Client: The target is DNA primase from Gammaproteobacteria: MAGQIPQRFIDDLLARTDVVEIVGERVKLKRAGRNHSGLCPFHQEKSPSFTVSADKQFYHCFGCGAHGNALRFLMEYDRLRFPEAVEHLAARLGLEVPREGTTIPISRRASASARKASICWNWRRASSASV

The starting antibody Fv, numbered sequentially along each chain, is: VH: EVQLQQSGAELVRPGASVKLSCTTSGFSSRRLIMHWVKQRPEQGLEWIGRLPFGKIEMKYDPKFQGKATITVDTSSNTAYLHLSSLTSEDTAVYYCDGEFIGSMSDYWGPGTSVTVSS VL: DIVMTQSPSSLTVTTGEKVTMTCKSSQSILQGPDGLMSYTWYQQKPGQSPKLLIYWTMIRASGVPDRFTGSGSGTDFTLSISGVQAEDLAVYYCQNEEDGLLTFGAGTKLELK

The predicted pose of the binder on its target:
Amino acid sequence: MAGQIPQRFIDDLLARTDVVEIVGERVKLKRAGRNHSGLCPFHQEKSPSFTVSADKQFYHCFGCGAHGNALRFLMEYDRLRFPEAVEHLAARLGLEVPREGTTIPISRRASASARKASICWNWRRASSASV
Amino acid sequence: EVQLQQSGAELVRPGASVKLSCTTSGFSSRRLIMHWVKQRPEQGLEWIGRLPFGKIEMKYDPKFQGKATITVDTSSNTAYLHLSSLTSEDTAVYYCDGEFIGSMSDYWGPGTSVTVSS
Amino acid sequence: DIVMTQSPSSLTVTTGEKVTMTCKSSQSILQGPDGLMSYTWYQQKPGQSPKLLIYWTMIRASGVPDRFTGSGSGTDFTLSISGVQAEDLAVYYCQNEEDGLLTFGAGTKLELK
């Protein structure tokens, strides 16, 4: 089984990624003060309700509630799984994605379906407080 | 799991200074904006200021200009709040609050009680 | 200077009732559509540190129950709790952000009968 992606690597990726750039490559954005806005790519609308904050590195649609960071956006818009989204951002920075294995089998082997629920699951839930 | 640890209670005299600390491995994430917040006994929250982060500049509430100085020592993962020329108005609990960019979450320390008495 | 006015200053209700409290800023704040990116709600239970409840007016923080709902626009913002529970005993603070300056309201104390 492939190891888990260290949380410190995910944090470093997000610190070095601009969500305005990632979103702007896919969605037409207009500057609106300290933020950017446009039509939401996740639901149909005629008035812009999709916003991207450079300061908070977070997007939110006030029409449909879609929100997240650059990783969440890639997962939803490009239909990537979490590891693929991480690999996408890492490739943009010329980085290889590190993996950490467990050195001792966990007795919960344990939860048979939960092997993929690791150190980075907390990040996933926190950053994708979803609809 | 992010935890913020704050220094212990302070009992100080008027006119003195105090330096409070807040330590967290969260500084290593490079996504942490550290804020300081004051709460006087039986009263509400007052934002003091924040450390700089990327393009986000150091900022203080005007009421704390000259009273508070916020610093960080990255080698020890510790932020500091320096309060000068203490008066009874400075008797409060002082919280550090770590805001994580890109996850819209924050984590609060347990607070440090400062008591200014003659 | 922005003044954040919370009302009421306190509420006393019975478990299961709906609670509504408001937060009003003295100035129109235009971060995001209708100022919606400017407002945060915190919950502080007795003897505890504050906890993020709702950010950007309406987005619940992780782990916050569905009974907490934020809304508003312009200068007027509302926190509602549908079906108040005993564990909701707390002071609730609104906070706005403008140009990196954060301002808390005075709080609304929720008490249960």

Consultant: All structures and binding changes here come from a model's predictions, not from measurements.

Client: The first mutant pairs heavy-chain (HC) R31S with light-chain (LC) Y55Q. The arginine lies against target D11, L14 and A15, forming a salt bridge with D11, and the tyrosine touches target F58.

Consultant: The pair is predicted to be very harmful, so the starting design remains the current lead. The model cannot place this mutant reliably. Losing the salt bridge is a plausible cause, but either substitution could be responsible.

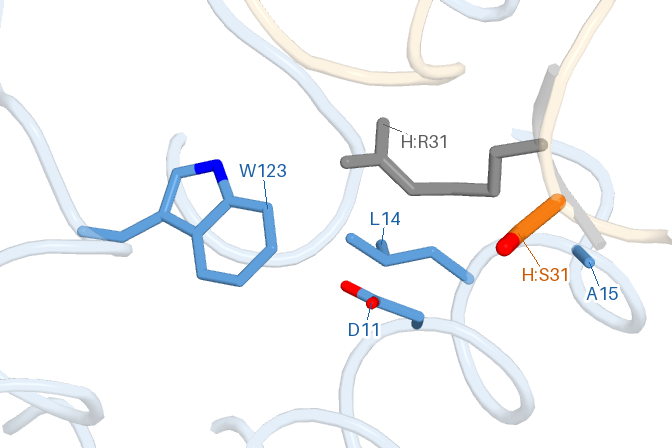
HC R31S near target D11, L14 and A15, with the old side chain gray, the new one orange and target residues blue. Dashes in these pictures mark polar contacts in a single prediction; the discussion ignores those that don't recur across predictions.

Client: What about LC P33L? The proline rests on target F62.

Consultant: That is predicted to be helpful, and it is carried forward. Leucine keeps F62 and adds target S49 and T51, probably through its longer reach. Next door, LC D34 gains a hydrogen bond to target N35, though LC I59 loses target H67.

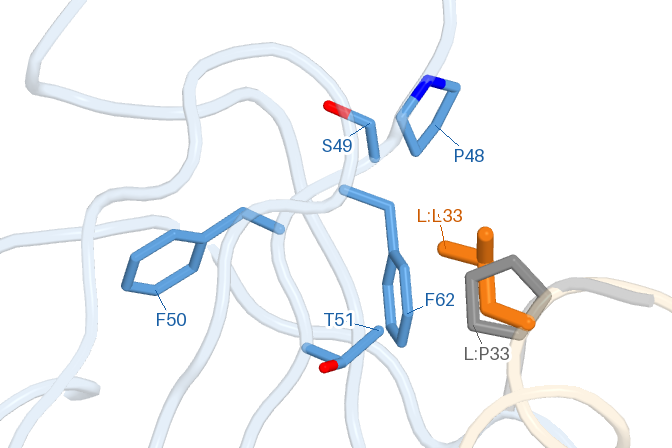
LC P33L beside target S49, T51 and F62.

Client: Next is HC S28N/M104F with LC M58V/I59L. HC S28 has no stable contact, and M104 touches target K56 and F58. LC M58 meets target F62, and I59 meets target H60.

Consultant: Predicted to be helpful, all four join the current lead. The binder repositions, with HC F104 against target F58 and H67, and LC L59 spanning H60 and H67. LC V58 keeps F62, while HC N28 stays unengaged. Better packing on this aromatic patch may explain the gain, but no substitution is isolated.

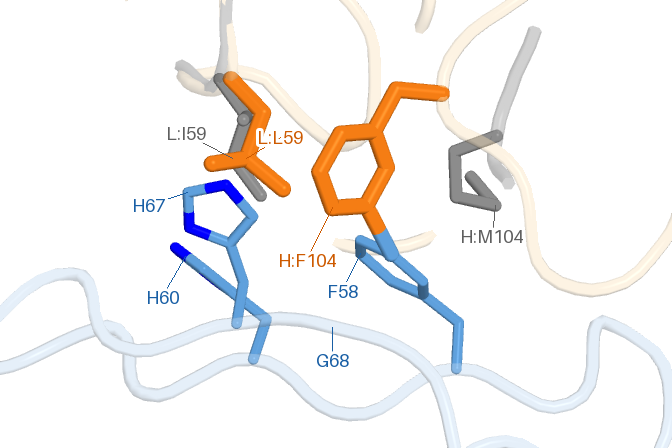
HC M104F and LC I59L among target F58, H60 and H67, with the old binder overlaid on the new pose.

Client: And HC G54K with LC W56A? The glycine has no lasting partner, while the tryptophan covers target S53, K56, F58 and H60.

Consultant: Together they are predicted to be helpful, and both are kept. HC K54 hydrogen-bonds to the backbone of target A15, while LC A56 only grazes F58 and F62. In the adjusted pose, LC D34 reaches target G33, LC M37 trades S53 for F58, and HC R31 takes over from S29 in packing against D11. The new bond, the room freed by removing a bulky ring, or both may contribute.

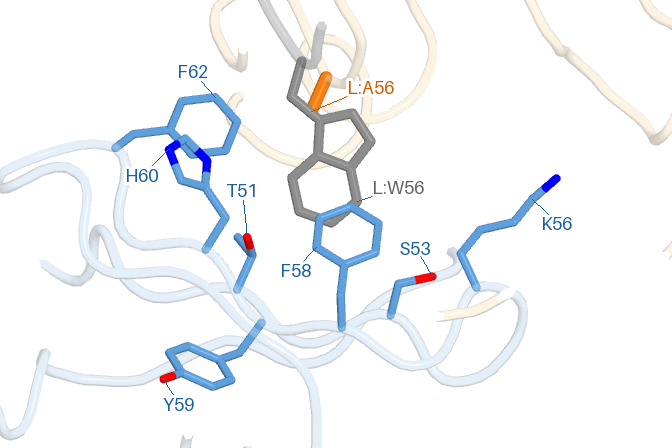
LC W56A facing target S53, K56, F58, H60 and F62.

Client: How does LC L36I fare? That leucine leans on target F62.

Consultant: It is predicted to be very harmful and is dropped. Isoleucine still touches F62, so the contacts don't explain the loss. The binder does move, perhaps because branching near the backbone fits this loop poorly.

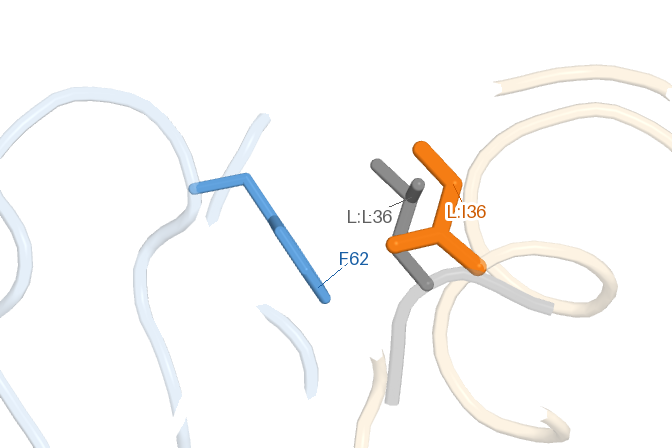
LC L36I next to target F62.

Client: What of HC R31Y/L51I? R31 holds target D11, L14 and A15, and L51 makes no consistent contact.

Consultant: This mutant is predicted to be very harmful, so the current lead stands. Tyrosine sits against target D12, A15 and R16, hydrogen-bonding to D12. The D11 salt bridge disappears, as do the HC K54 hydrogen bond and some packing on target D55 and K56. Removing the positive charge is the likeliest cause, though L51I may contribute.

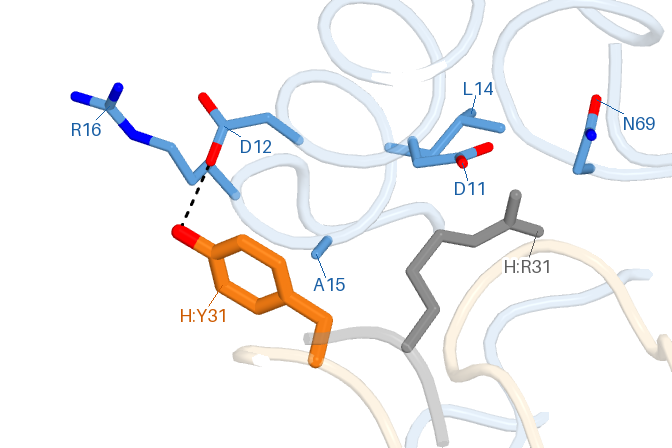
HC R31Y with target D11, D12, L14, A15 and R16.

Client: Then comes HC R30H/R31Q with LC L33V/L59M. The arginines pair with target D12 and D11, respectively. LC L33 touches target S49, T51 and F62, and L59 touches H60 and H67.

Consultant: The set is predicted to be very harmful and is discarded. No dependable pose emerges. Taking two positive charges away from an acidic helix could be costly, but the LC effects cannot be separated out.

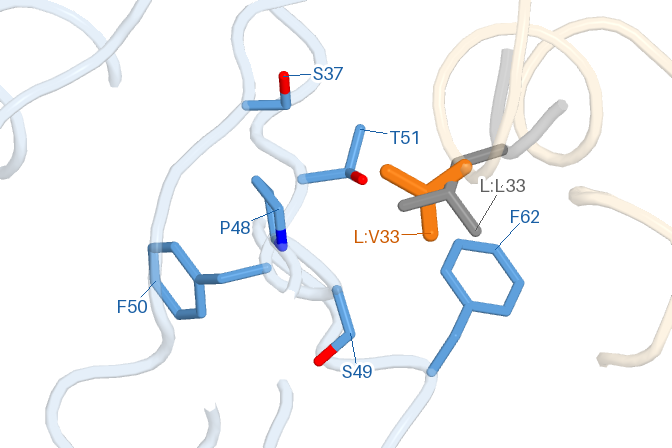
LC L33V near target S49, T51 and F62.

Client: And HC P52A with LC Y55F? The proline has no regular contact, and the tyrosine meets target F58.

Consultant: They are predicted to be harmless but bring no gain, so neither is kept. Phenylalanine retains F58, suggesting the hydroxyl is dispensable. The binder shifts and loses hydrogen bonds to target A15 and N69 and packing on D55, with no evident net cost.

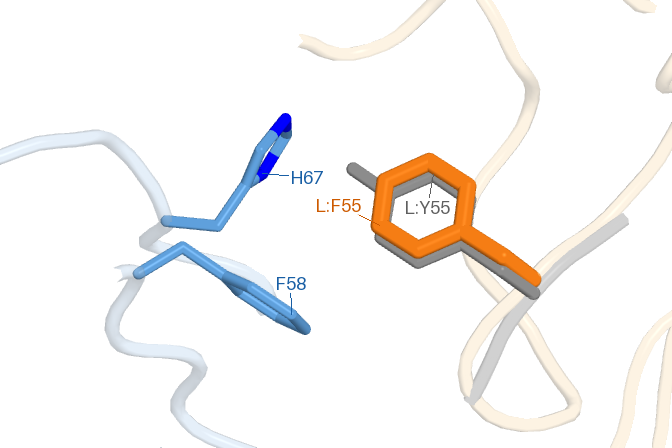
LC Y55F beside target F58 and H67.

Client: What happens with HC I56L and LC Y55Q? The isoleucine touches target D55, and the tyrosine touches F58.

Consultant: This pair is predicted to be helpful and enters the current lead. The pose changes, with glutamine still against F58 and leucine only brushing D55. Those contacts don't account for the gain. Since Y55Q is tolerated here, R31S looks the likelier culprit in the first mutant, although the surrounding residues differ.

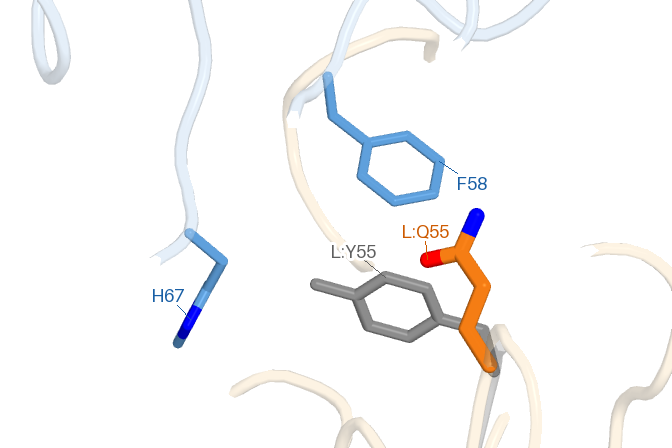
LC Y55Q beside target F58 and H67.

Client: How about LC E97D? The glutamate lies against target R34 and forms salt bridges with R34 and K56.

Consultant: It is predicted to be harmless, and the current lead is unchanged. Aspartate keeps the R34 bridge and adds a backbone hydrogen bond to that residue, but loses K56. The new bond may offset the shorter reach.

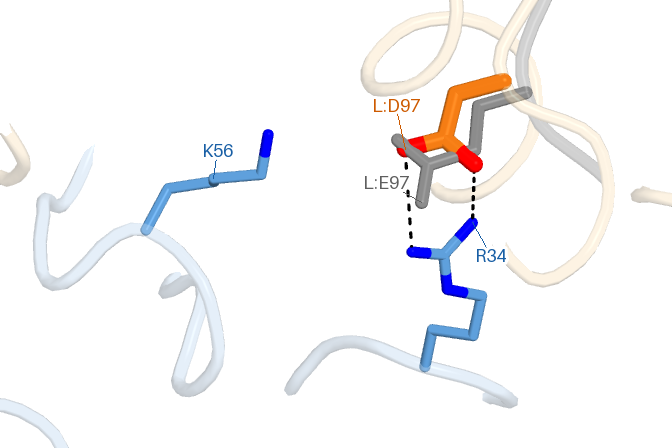
LC E97D with target R34 and K56.

Client: And LC D34E? The aspartate touches target G33 and hydrogen-bonds to the backbones of R34 and N35 and to the N35 side chain.

Consultant: Predicted binding is about the same, so this harmless substitution is left out. As the binder moves, glutamate swaps the N35 backbone bond for packing on N35, and LC E97 loses its R34 salt bridge. Either acid seems able to engage this loop.

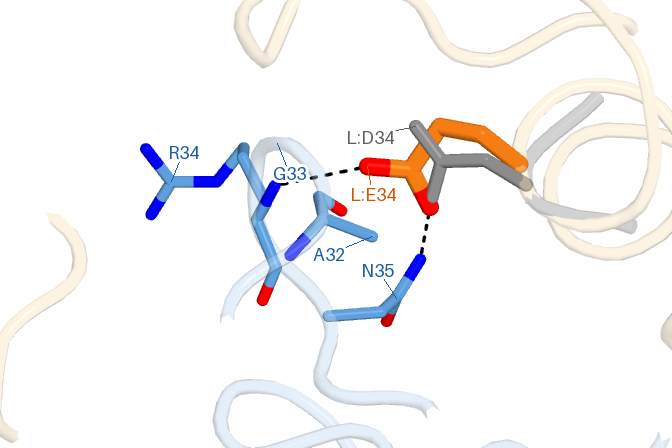
LC D34E along target G33, R34 and N35, with the old binder overlaid on the new pose.

Client: Next is HC R31Y/I101Q/F104D with LC L33T. On the target, R31 holds D11, L14 and A15, I101 touches K56 and Q57, F104 covers F58, H67 and G68, and L33 meets S49 and F62.

Consultant: The combination is predicted to be very harmful and is rejected. In the altered pose, HC Y31 touches target D12 and A15 without a salt bridge, and HC D104 finds no stable partner. HC Q101 hydrogen-bonds to the target D55 backbone, and LC T33 to T51 while keeping F62. These bonds apparently cannot repay the lost charge pairing and nonpolar packing.

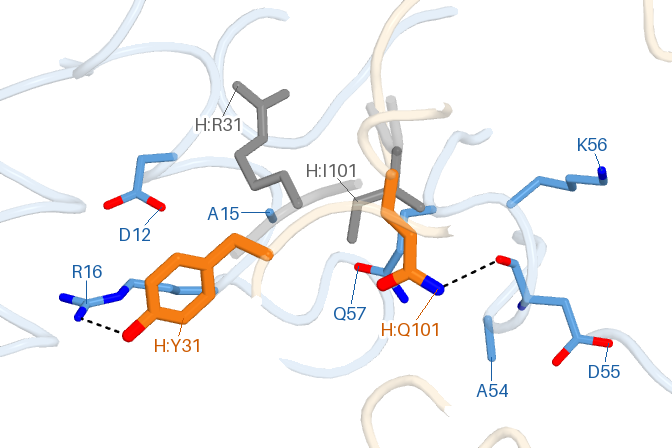
HC R31Y/I101Q near target D12, A15, D55, K56 and Q57, with the old binder overlaid on the new pose.

Client: What about HC R30P with LC L36E/E98Y/D99Y? HC R30 now only skims target A15. LC L36 rests on target F62, and the two acids graze R34.

Consultant: Predicted to be very harmful, these are not kept. The binder shifts, and LC Q55 loses target F58. HC P30 touches A15 and LC E36 still meets F62, while the tyrosines make little or no contact. A charge against F62 or a proline stiffening its loop could each be at fault.

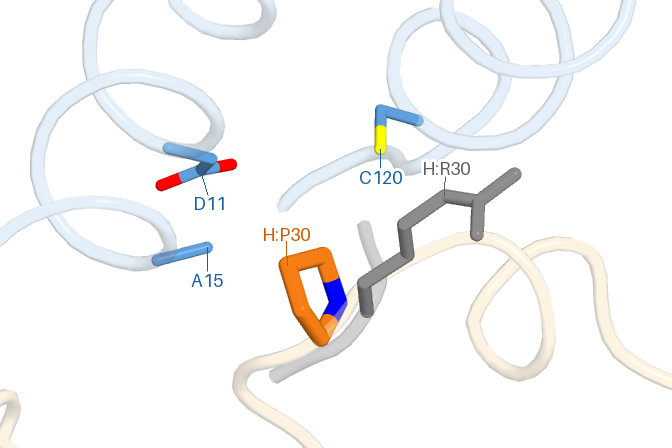
HC R30P near target D11 and A15, with the old binder overlaid on the new pose.

Client: And HC R31D/L56P with LC L33F/L36V? HC R31 holds target D11, L14 and A15, and L56 brushes D55. Both LC leucines touch target F62, and L33 also reaches S49.

Consultant: This mutant is predicted to be very harmful, leaving the current lead in place. Its pose is too uncertain to read contacts from. Aspartate would probably repel target D11, and valine repeats the branching of L36I, but neither effect is isolated.

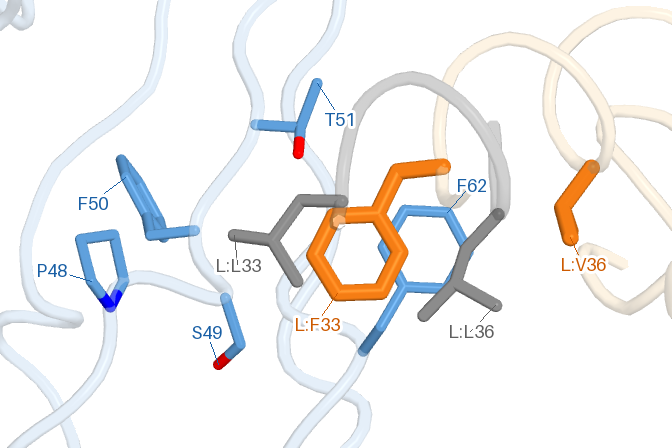
LC L33F/L36V around target S49, T51 and F62.

Client: Which design is best overall?

Consultant: The one carrying HC S28N/G54K/I56L/M104F and LC P33L/Y55Q/W56A/M58V/I59L. Its interface is confidently modelled, and it is predicted to bind far better than the start.

Its sequence is: VH: EVQLQQSGAELVRPGASVKLSCTTSGFNSRRLIMHWVKQRPEQGLEWIGRLPFKKLEMKYDPKFQGKATITVDTSSNTAYLHLSSLTSEDTAVYYCDGEFIGSFSDYWGPGTSVTVSS VL: DIVMTQSPSSLTVTTGEKVTMTCKSSQSILQGLDGLMSYTWYQQKPGQSPKLLIQATVLRASGVPDRFTGSGSGTDFTLSISGVQAEDLAVYYCQNEEDGLLTFGAGTKLELK

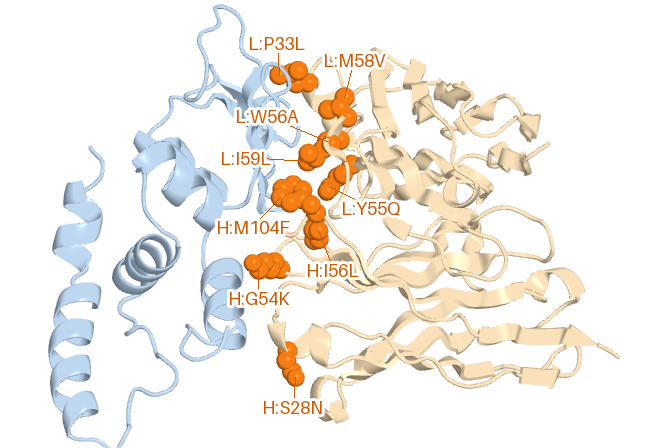
The whole final complex, with the target pale blue, the binder pale orange and side chains that differ from the start as orange spheres.

Client: So what does this target want from a binder?

Consultant: The predictions favor complementary charges around a nonpolar core. HC 31 appears to need arginine against target D11: every mutant replacing it fares far worse, though none changes it alone. Acids suit HC 99, facing target K56, and LC 97, facing R34 and K56. An acid at LC 34 hydrogen-bonds to target R34 and N35, while the HC G102 backbone bonds to K56 and N69.

For the core, the predictions favor leucines at LC 33 and 36 around target F62, each backed by a single substitution. The best design also places LC M37 across target F58 and F62, HC F104 against F58 and H67, LC L59 against H60 and H67, and HC I101 against K56 and Q57. Large aromatics seem unnecessary at LC 55 and 56. The predictions argue against replacing HC R31, against replacing LC L36 even with isoleucine and, more tentatively, against putting acids next to the target's aromatic patch.